The target is a LuxR-type helix-turn-helix domain protein from Pedobacter: MMNEPKIKSALYTKMPAELRRVKIFSSRELEILRLLAEGLDSKQIGEVLYLSTLTVRKHRQNMQIRHRCSNTAALISFAFRSGFLT

The starting binder was a 93-residue minibinder: SPEELSPQELRIMAIKLIDYIKQFSDKSPDEQAKIFIREARKSVKMLDTPKEKRLFLKFALEELEELIKTDPEYREMYKKAKPLLLEEIKKHQ

The site combined a largely nonpolar stretch of the target, including L11, M15, P16, L19, V22, I24 and F78, with the charged residues K14, E18, R68 and R81. The binder's first helix lay along this surface, its second met the target around P16 and E18, and its third supplied salt bridges. Every structure and binding effect described here is a computed prediction, not a measurement. Each trial was compared with the template, meaning the best design up to that point.

## Trial 1: positions 8, 16 and 19

Changing Q to R at position 8, K to W at position 16 and D to E at position 19, all in the first helix, raised predicted affinity greatly. Binder K16 had lain against target M15, L19, V22 and I24, hydrogen bonding to the backbone of L19 and V22. W16 kept that packing, added target R20 and F84, and hydrogen bonded to the S82 backbone instead. A broad indole ring plausibly suited these nonpolar surroundings better than a charged chain.

Binder R8 exchanged the glutamine's hydrogen bond to target R81 for bonds to the backbone of F80 and L85. Binder E19 reached target I24 and F78, where the shorter aspartate had only grazed V22. This trial could not divide the credit, and all three mutations entered the template.

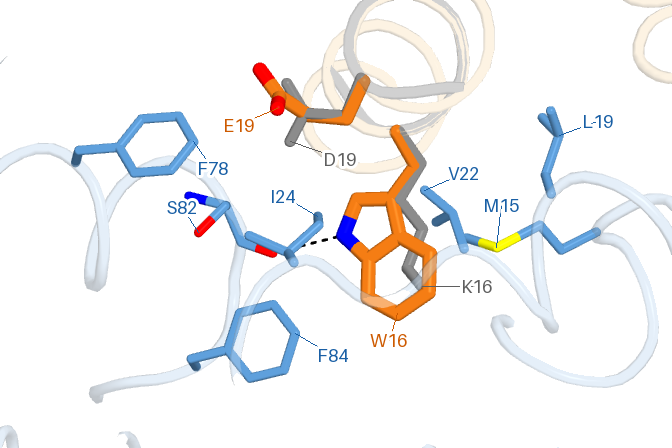
K to W at position 16 and D to E at position 19, with old side chains gray, new ones orange and target residues, including M15, L19, I24, F78 and F84, blue. Throughout, dashed lines are the polar contacts of just the one model drawn; some don't hold up in repeat predictions, and the text doesn't count them.

## Trial 2: position 2

Replacing P with N at position 2 left predicted affinity essentially unchanged. Neither residue, in the binder's opening loop, made lasting contact with the target. The template kept its proline.

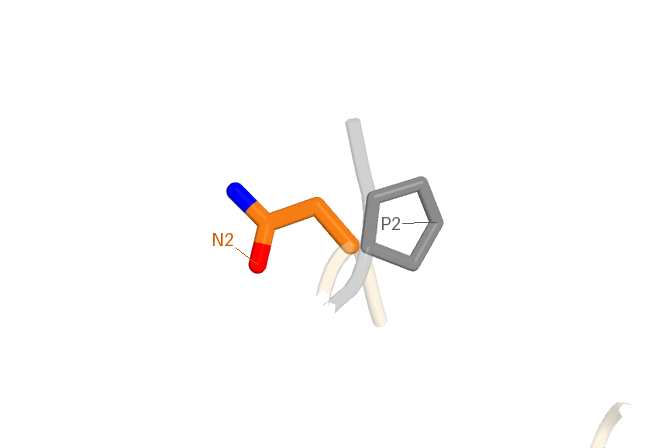
P to N at position 2, with no target residue near enough to draw.

## Trial 3: position 17

With L to G at position 17, the binder was predicted to bind far more weakly. The first-helix leucine had rested against target L19, which glycine hardly reached. The binder shifted, and its I12 lost contact with target S82 and G83. Glycine removes nonpolar surface and tends to destabilize helices, and either effect could have contributed. L17 stayed.

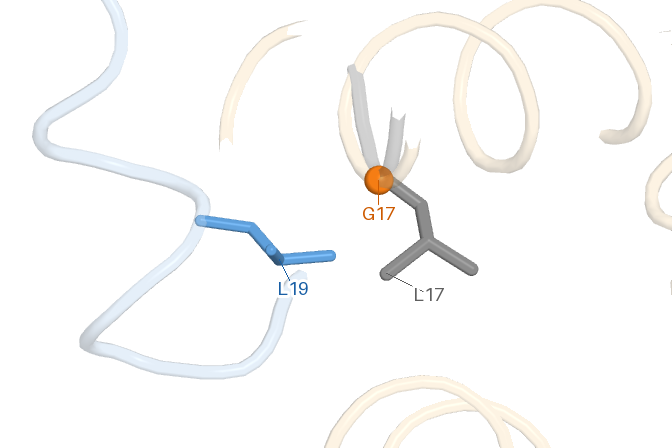
L to G at position 17, beside target L19.

## Trial 4: positions 3, 9 and 17

Predicted affinity fell steeply after E to L at position 3, E to Q at position 9 and L to I at position 17. In the template, binder E3 made a backbone hydrogen bond with target K14, E9 touched target L11, and L17 met target L19. The variant could not be placed reliably on the target, so no new contacts explained the loss. None of the mutations was kept.

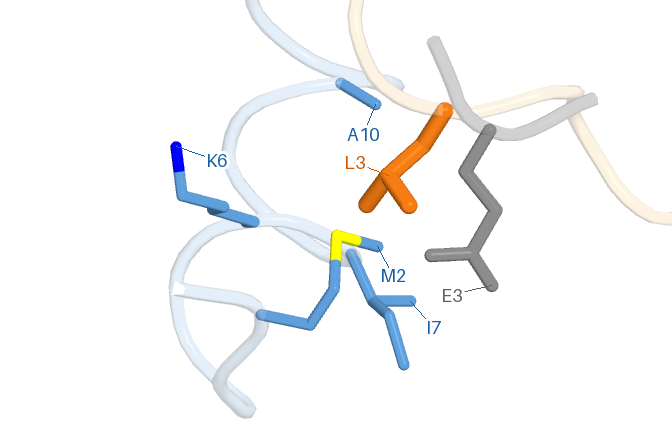
E to L at position 3, overlaid on the template's pose near target M2, K6, I7 and A10.

## Trial 5: position 16

The mutation W to A at position 16 caused a large decrease in predicted affinity. Of the tryptophan's partners, alanine retained only target V22, and the hydrogen bond to the S82 backbone disappeared. The binder also moved, breaking the bond from its R8 to target F80. This single change suggested that the ring both filled the site and steadied the surrounding helix against it. W16 remained.

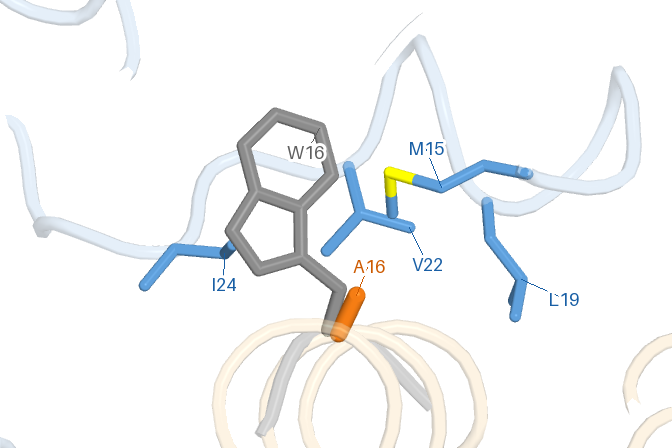
W to A at position 16, among target M15, L19, V22 and I24.

## Trial 6: positions 5, 16 and 19

A variant carrying L to I at position 5, W to Q at position 16 and E to S at position 19 was predicted to bind much worse. It altered the loop leucine that lay against target A10, L11 and K14, removed the ring, and shortened the side chain reaching target I24 and F78. No dependable binding arrangement emerged. Losing tryptophan was a likely cause, given trial 5, but was not isolated here. The template stood.

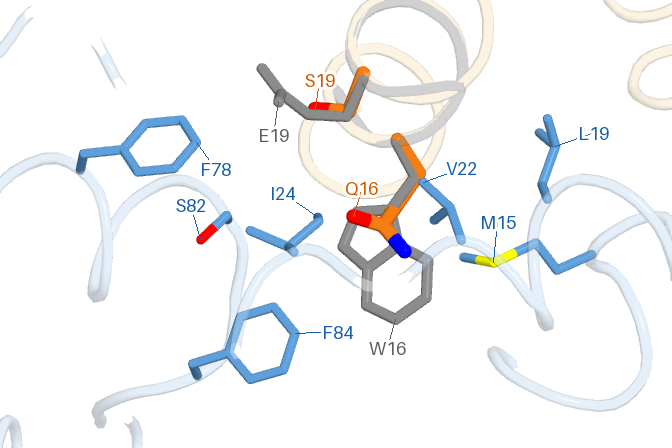
W to Q at position 16 and E to S at position 19, overlaid on the template's pose near target M15, L19, I24, F78 and F84.

## Trial 7: positions 3, 17 and 19

Together, E to F at position 3, L to A at position 17 and E to L at position 19 lowered predicted affinity sharply. Binder F3 preserved the backbone bond to target K14, but A17 scarcely reached target L19. The new leucine at binder position 19 met target V22 and R66 instead of I24 and F78, and binder T70 and D71 lost contacts with target R68. The lost packing at position 17 echoed trial 3, though the other changes may also have mattered. All were discarded.

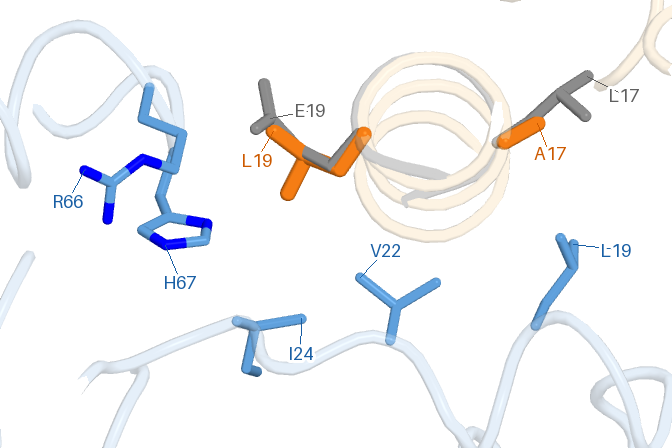
L to A at position 17 and E to L at position 19, near target L19, V22, I24, R66 and H67.

## Trial 8: position 9

After E to K at position 9, the binder was predicted to bind far worse. Both first-helix residues touched target L11, but binder R8 lost its hydrogen bond to target F80, and W16 lost its bond to target S82. Direct contact therefore explained little. One possibility is that the added positive charge was unwelcome near target R81, which E9 had paired with in the starting design. The lysine was not adopted.

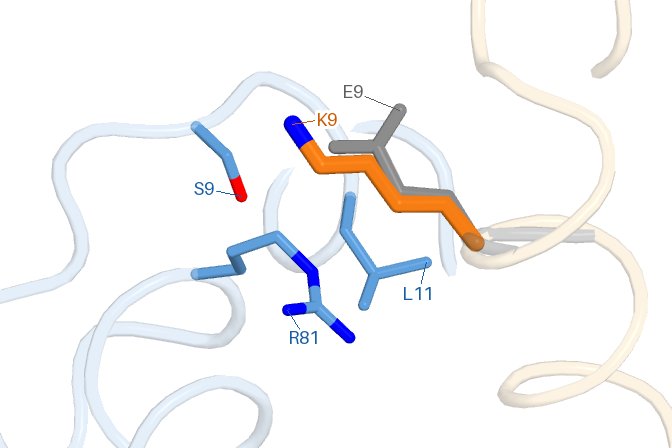
E to K at position 9, near target S9, L11 and R81.

## Trial 9: positions 8, 16 and 39

Predicted affinity decreased with R to Q at position 8, W to A at position 16 and E to V at position 39. The binder shifted, with Q8 contacting target H67, F78 and R81 in place of F80 and L85. Binder A16 reached only target L19 and V22. In the second helix, V39 kept contact with target L19 while removing a negative charge beside target E18. The loss was milder than with the alanine alone, but neither accompanying mutation could be singled out as the reason. The template was retained.

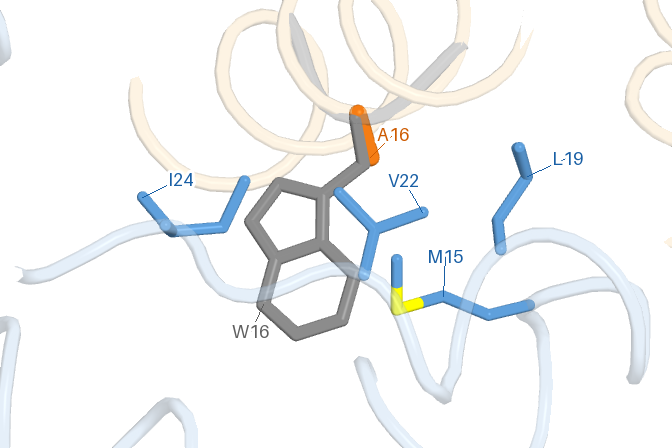
W to A at position 16, with target M15, L19, V22 and I24.

## Trial 10: position 39

Changing E to I at position 39 gave a binder predicted to bind more tightly. The glutamate had pressed against target E18 and L19, bringing like charges together. Isoleucine kept both partners, probably relieving the repulsion while offering L19 a more nonpolar neighbor. This variant became the template.

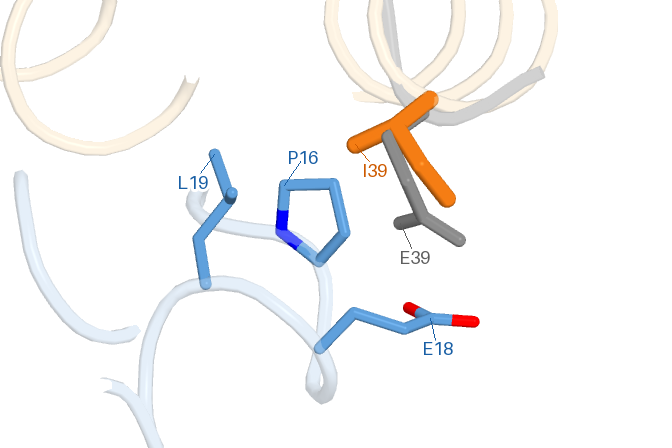
E to I at position 39, beside target P16, E18 and L19.

## Trial 11: position 9

Substituting E to S at position 9 made no appreciable difference to predicted affinity. Serine still touched target L11. The negative charge thus seemed dispensable, suggesting that trial 8 reflected the arrival of lysine more than the loss of glutamate. E9 was left in place.

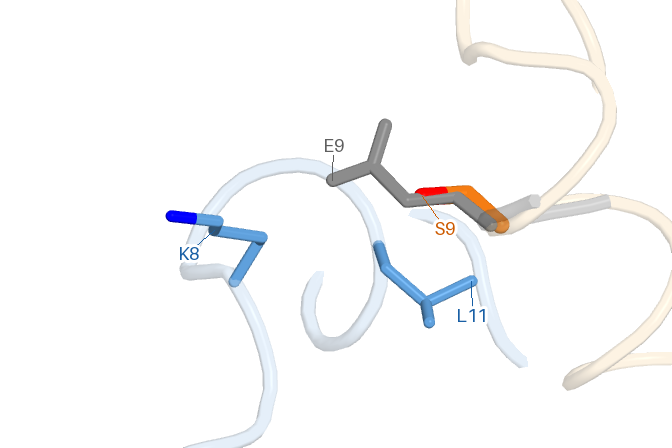
E to S at position 9, near target K8 and L11.

## Trial 12: positions 8, 16 and 55

The combination of R to Q at position 8, W to K at position 16 and L to I at position 55 was predicted to bind much more weakly. Binder Q8 lay against target R81 without arginine's bonds to the F80 and L85 backbone. Binder K16 hydrogen bonded to the backbone of target L19, R20 and V22, but lacked the ring's contacts with I7, I24 and F84. Position 55, in the third helix, had no persistent target partner either way. The new hydrogen bonds apparently could not offset what was lost, and the template stayed.

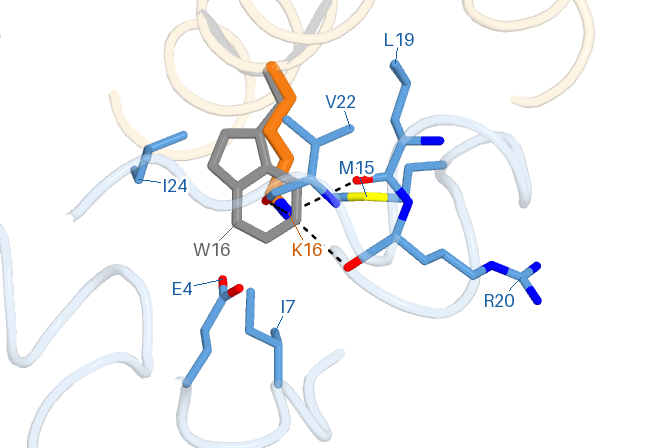
W to K at position 16, among target I7, M15, L19, R20, V22 and I24.

## Trial 13: position 43

With S to K at position 43, predicted affinity fell a long way. The small second-helix serine had sat against target P16, and the lysine variant found no reliable placement. A long, charged side chain may not have fitted there, although no new contacts were available to confirm this. S43 was kept.

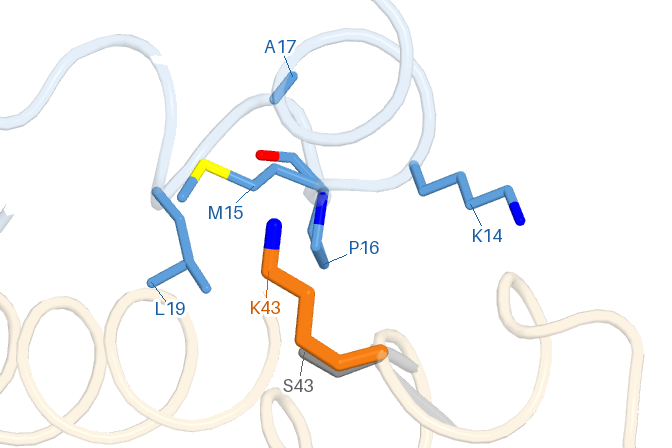
S to K at position 43, overlaid on the template's pose near target K14, M15, P16, A17 and L19.

## Trial 14: position 3

The binder with E to Q at position 3 was predicted to bind about as well as the template. The backbone hydrogen bond to target K14 survived, as expected of an interaction that does not rely on side-chain charge. The template did not change.

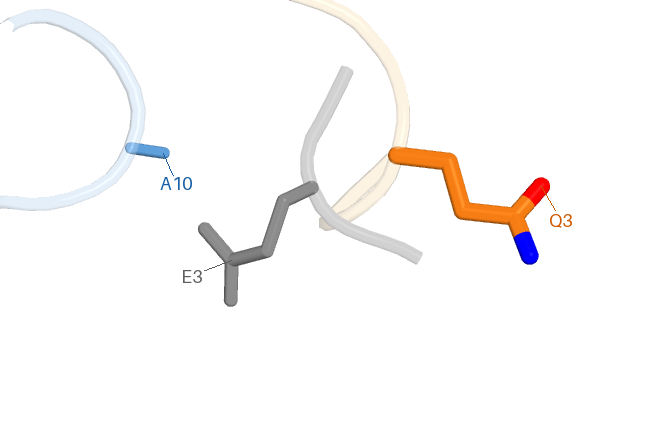
E to Q at position 3, near target A10.

## Trial 15: positions 3, 9 and 19

Introducing E to D at position 3, E to K at position 9 and E to D at position 19 decreased predicted affinity greatly. Binder D3 maintained the backbone bond to target K14, while K9 only brushed target A10 and L11. Binder D19 kept target F78 and hydrogen bonded to H67, but lost I24. Binder R8 also let go of the target backbone at F80 and L85. The lysine had been costly alone and might have accounted for much of this. Nothing was carried forward.

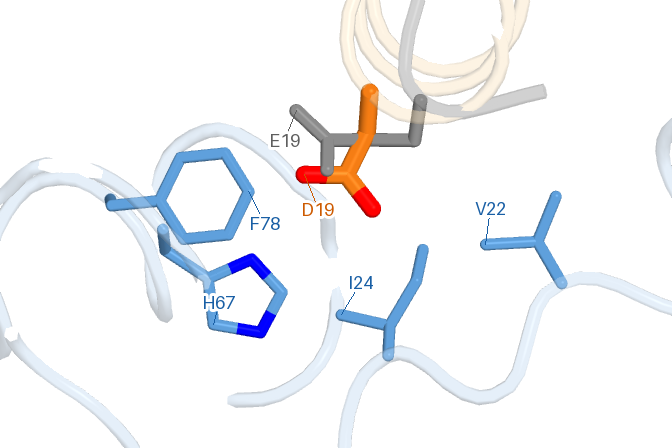
E to D at position 19, near target V22, I24, H67 and F78.

## Trial 16: positions 4, 12 and 39

Predicted affinity dropped heavily following E to Y at position 4, I to M at position 12 and I to Q at position 39. Loop position 4 merely grazed target K14 before and after. In the first helix, M12 kept target L11 and G83 but lost S82, while Q39 kept target L19 but lost E18. Poorer packing at either position was plausible, though these modest changes did not clearly explain so large a fall. The mutations were set aside.

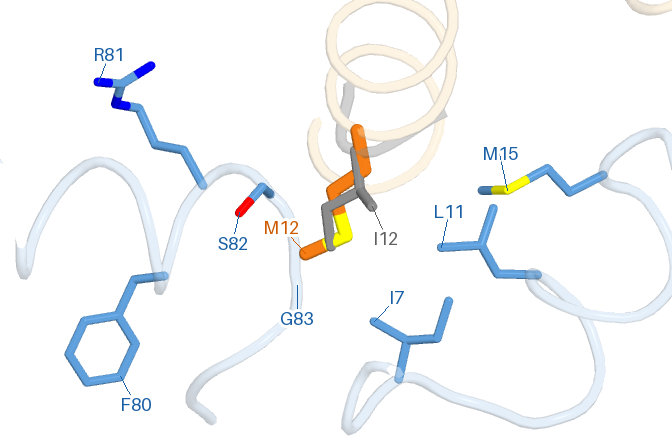
I to M at position 12, near target L11, M15, R81, S82 and G83.

## Trial 17: position 46

Changing M to G at position 46 left predicted affinity roughly level. The second-helix methionine had covered target K14, M15 and P16, whereas glycine only skimmed K14. The contacts did not explain this tolerance, a reminder that touching the target need not mean contributing much. M46 stayed in the template.

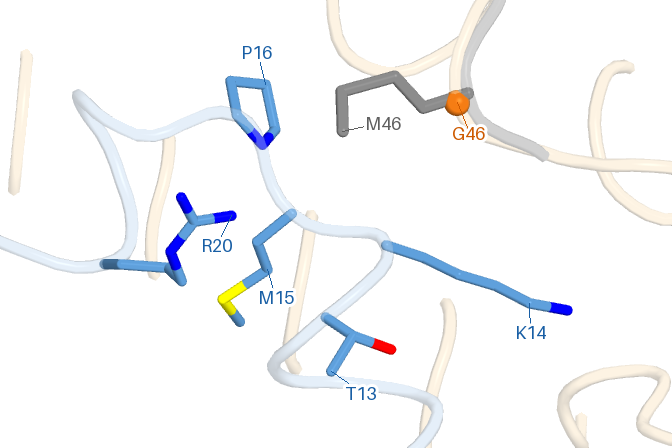
M to G at position 46, near target K14, M15 and P16.

## The final design

The best design overall came from trial 10: SPEELSPRELRIMAIWLIEYIKQFSDKSPDEQAKIFIRIARKSVKMLDTPKEKRLFLKFALEELEELIKTDPEYREMYKKAKPLLLEEIKKHQ

It carried Q to R at position 8, K to W at position 16, D to E at position 19 and E to I at position 39. It was predicted to bind far better than the starting binder, with a confidently modelled interface.

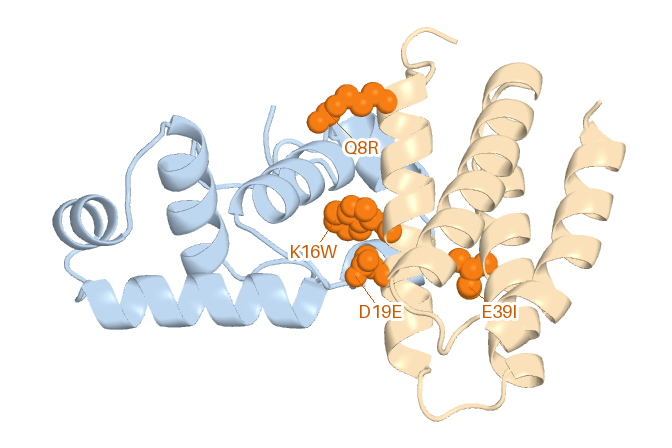
The final complex, with the target pale blue, the binder pale orange and side chains that differ from the start as orange spheres.

## What this target wants

The predictions favor a binder that covers the nonpolar patch around target M15, L19, V22, I24 and F84. Tryptophan at binder position 16 filled it while hydrogen bonding to the S82 backbone, and leucine at 17 supported it against target L19. They also favor nonpolar isoleucine over glutamate at 39, beside target E18, and small serine over lysine at 43, against target P16.

Binder R8 reaching the target backbone at F80 and L85, I12 against L11, S82 and G83, and E19 against I24 and F78 belonged to the favored arrangement, but none was mutated alone. Salt bridges to target K14, E18, R68 and R81 completed the model without being tested individually. Binder positions 2, 3 and 46 tolerated the single changes tried, and position 9 accepted serine.

The predictions argue against shrinking binder positions 16 or 17, placing lysine at 9 or 43, and setting a negative charge at 39 against target E18.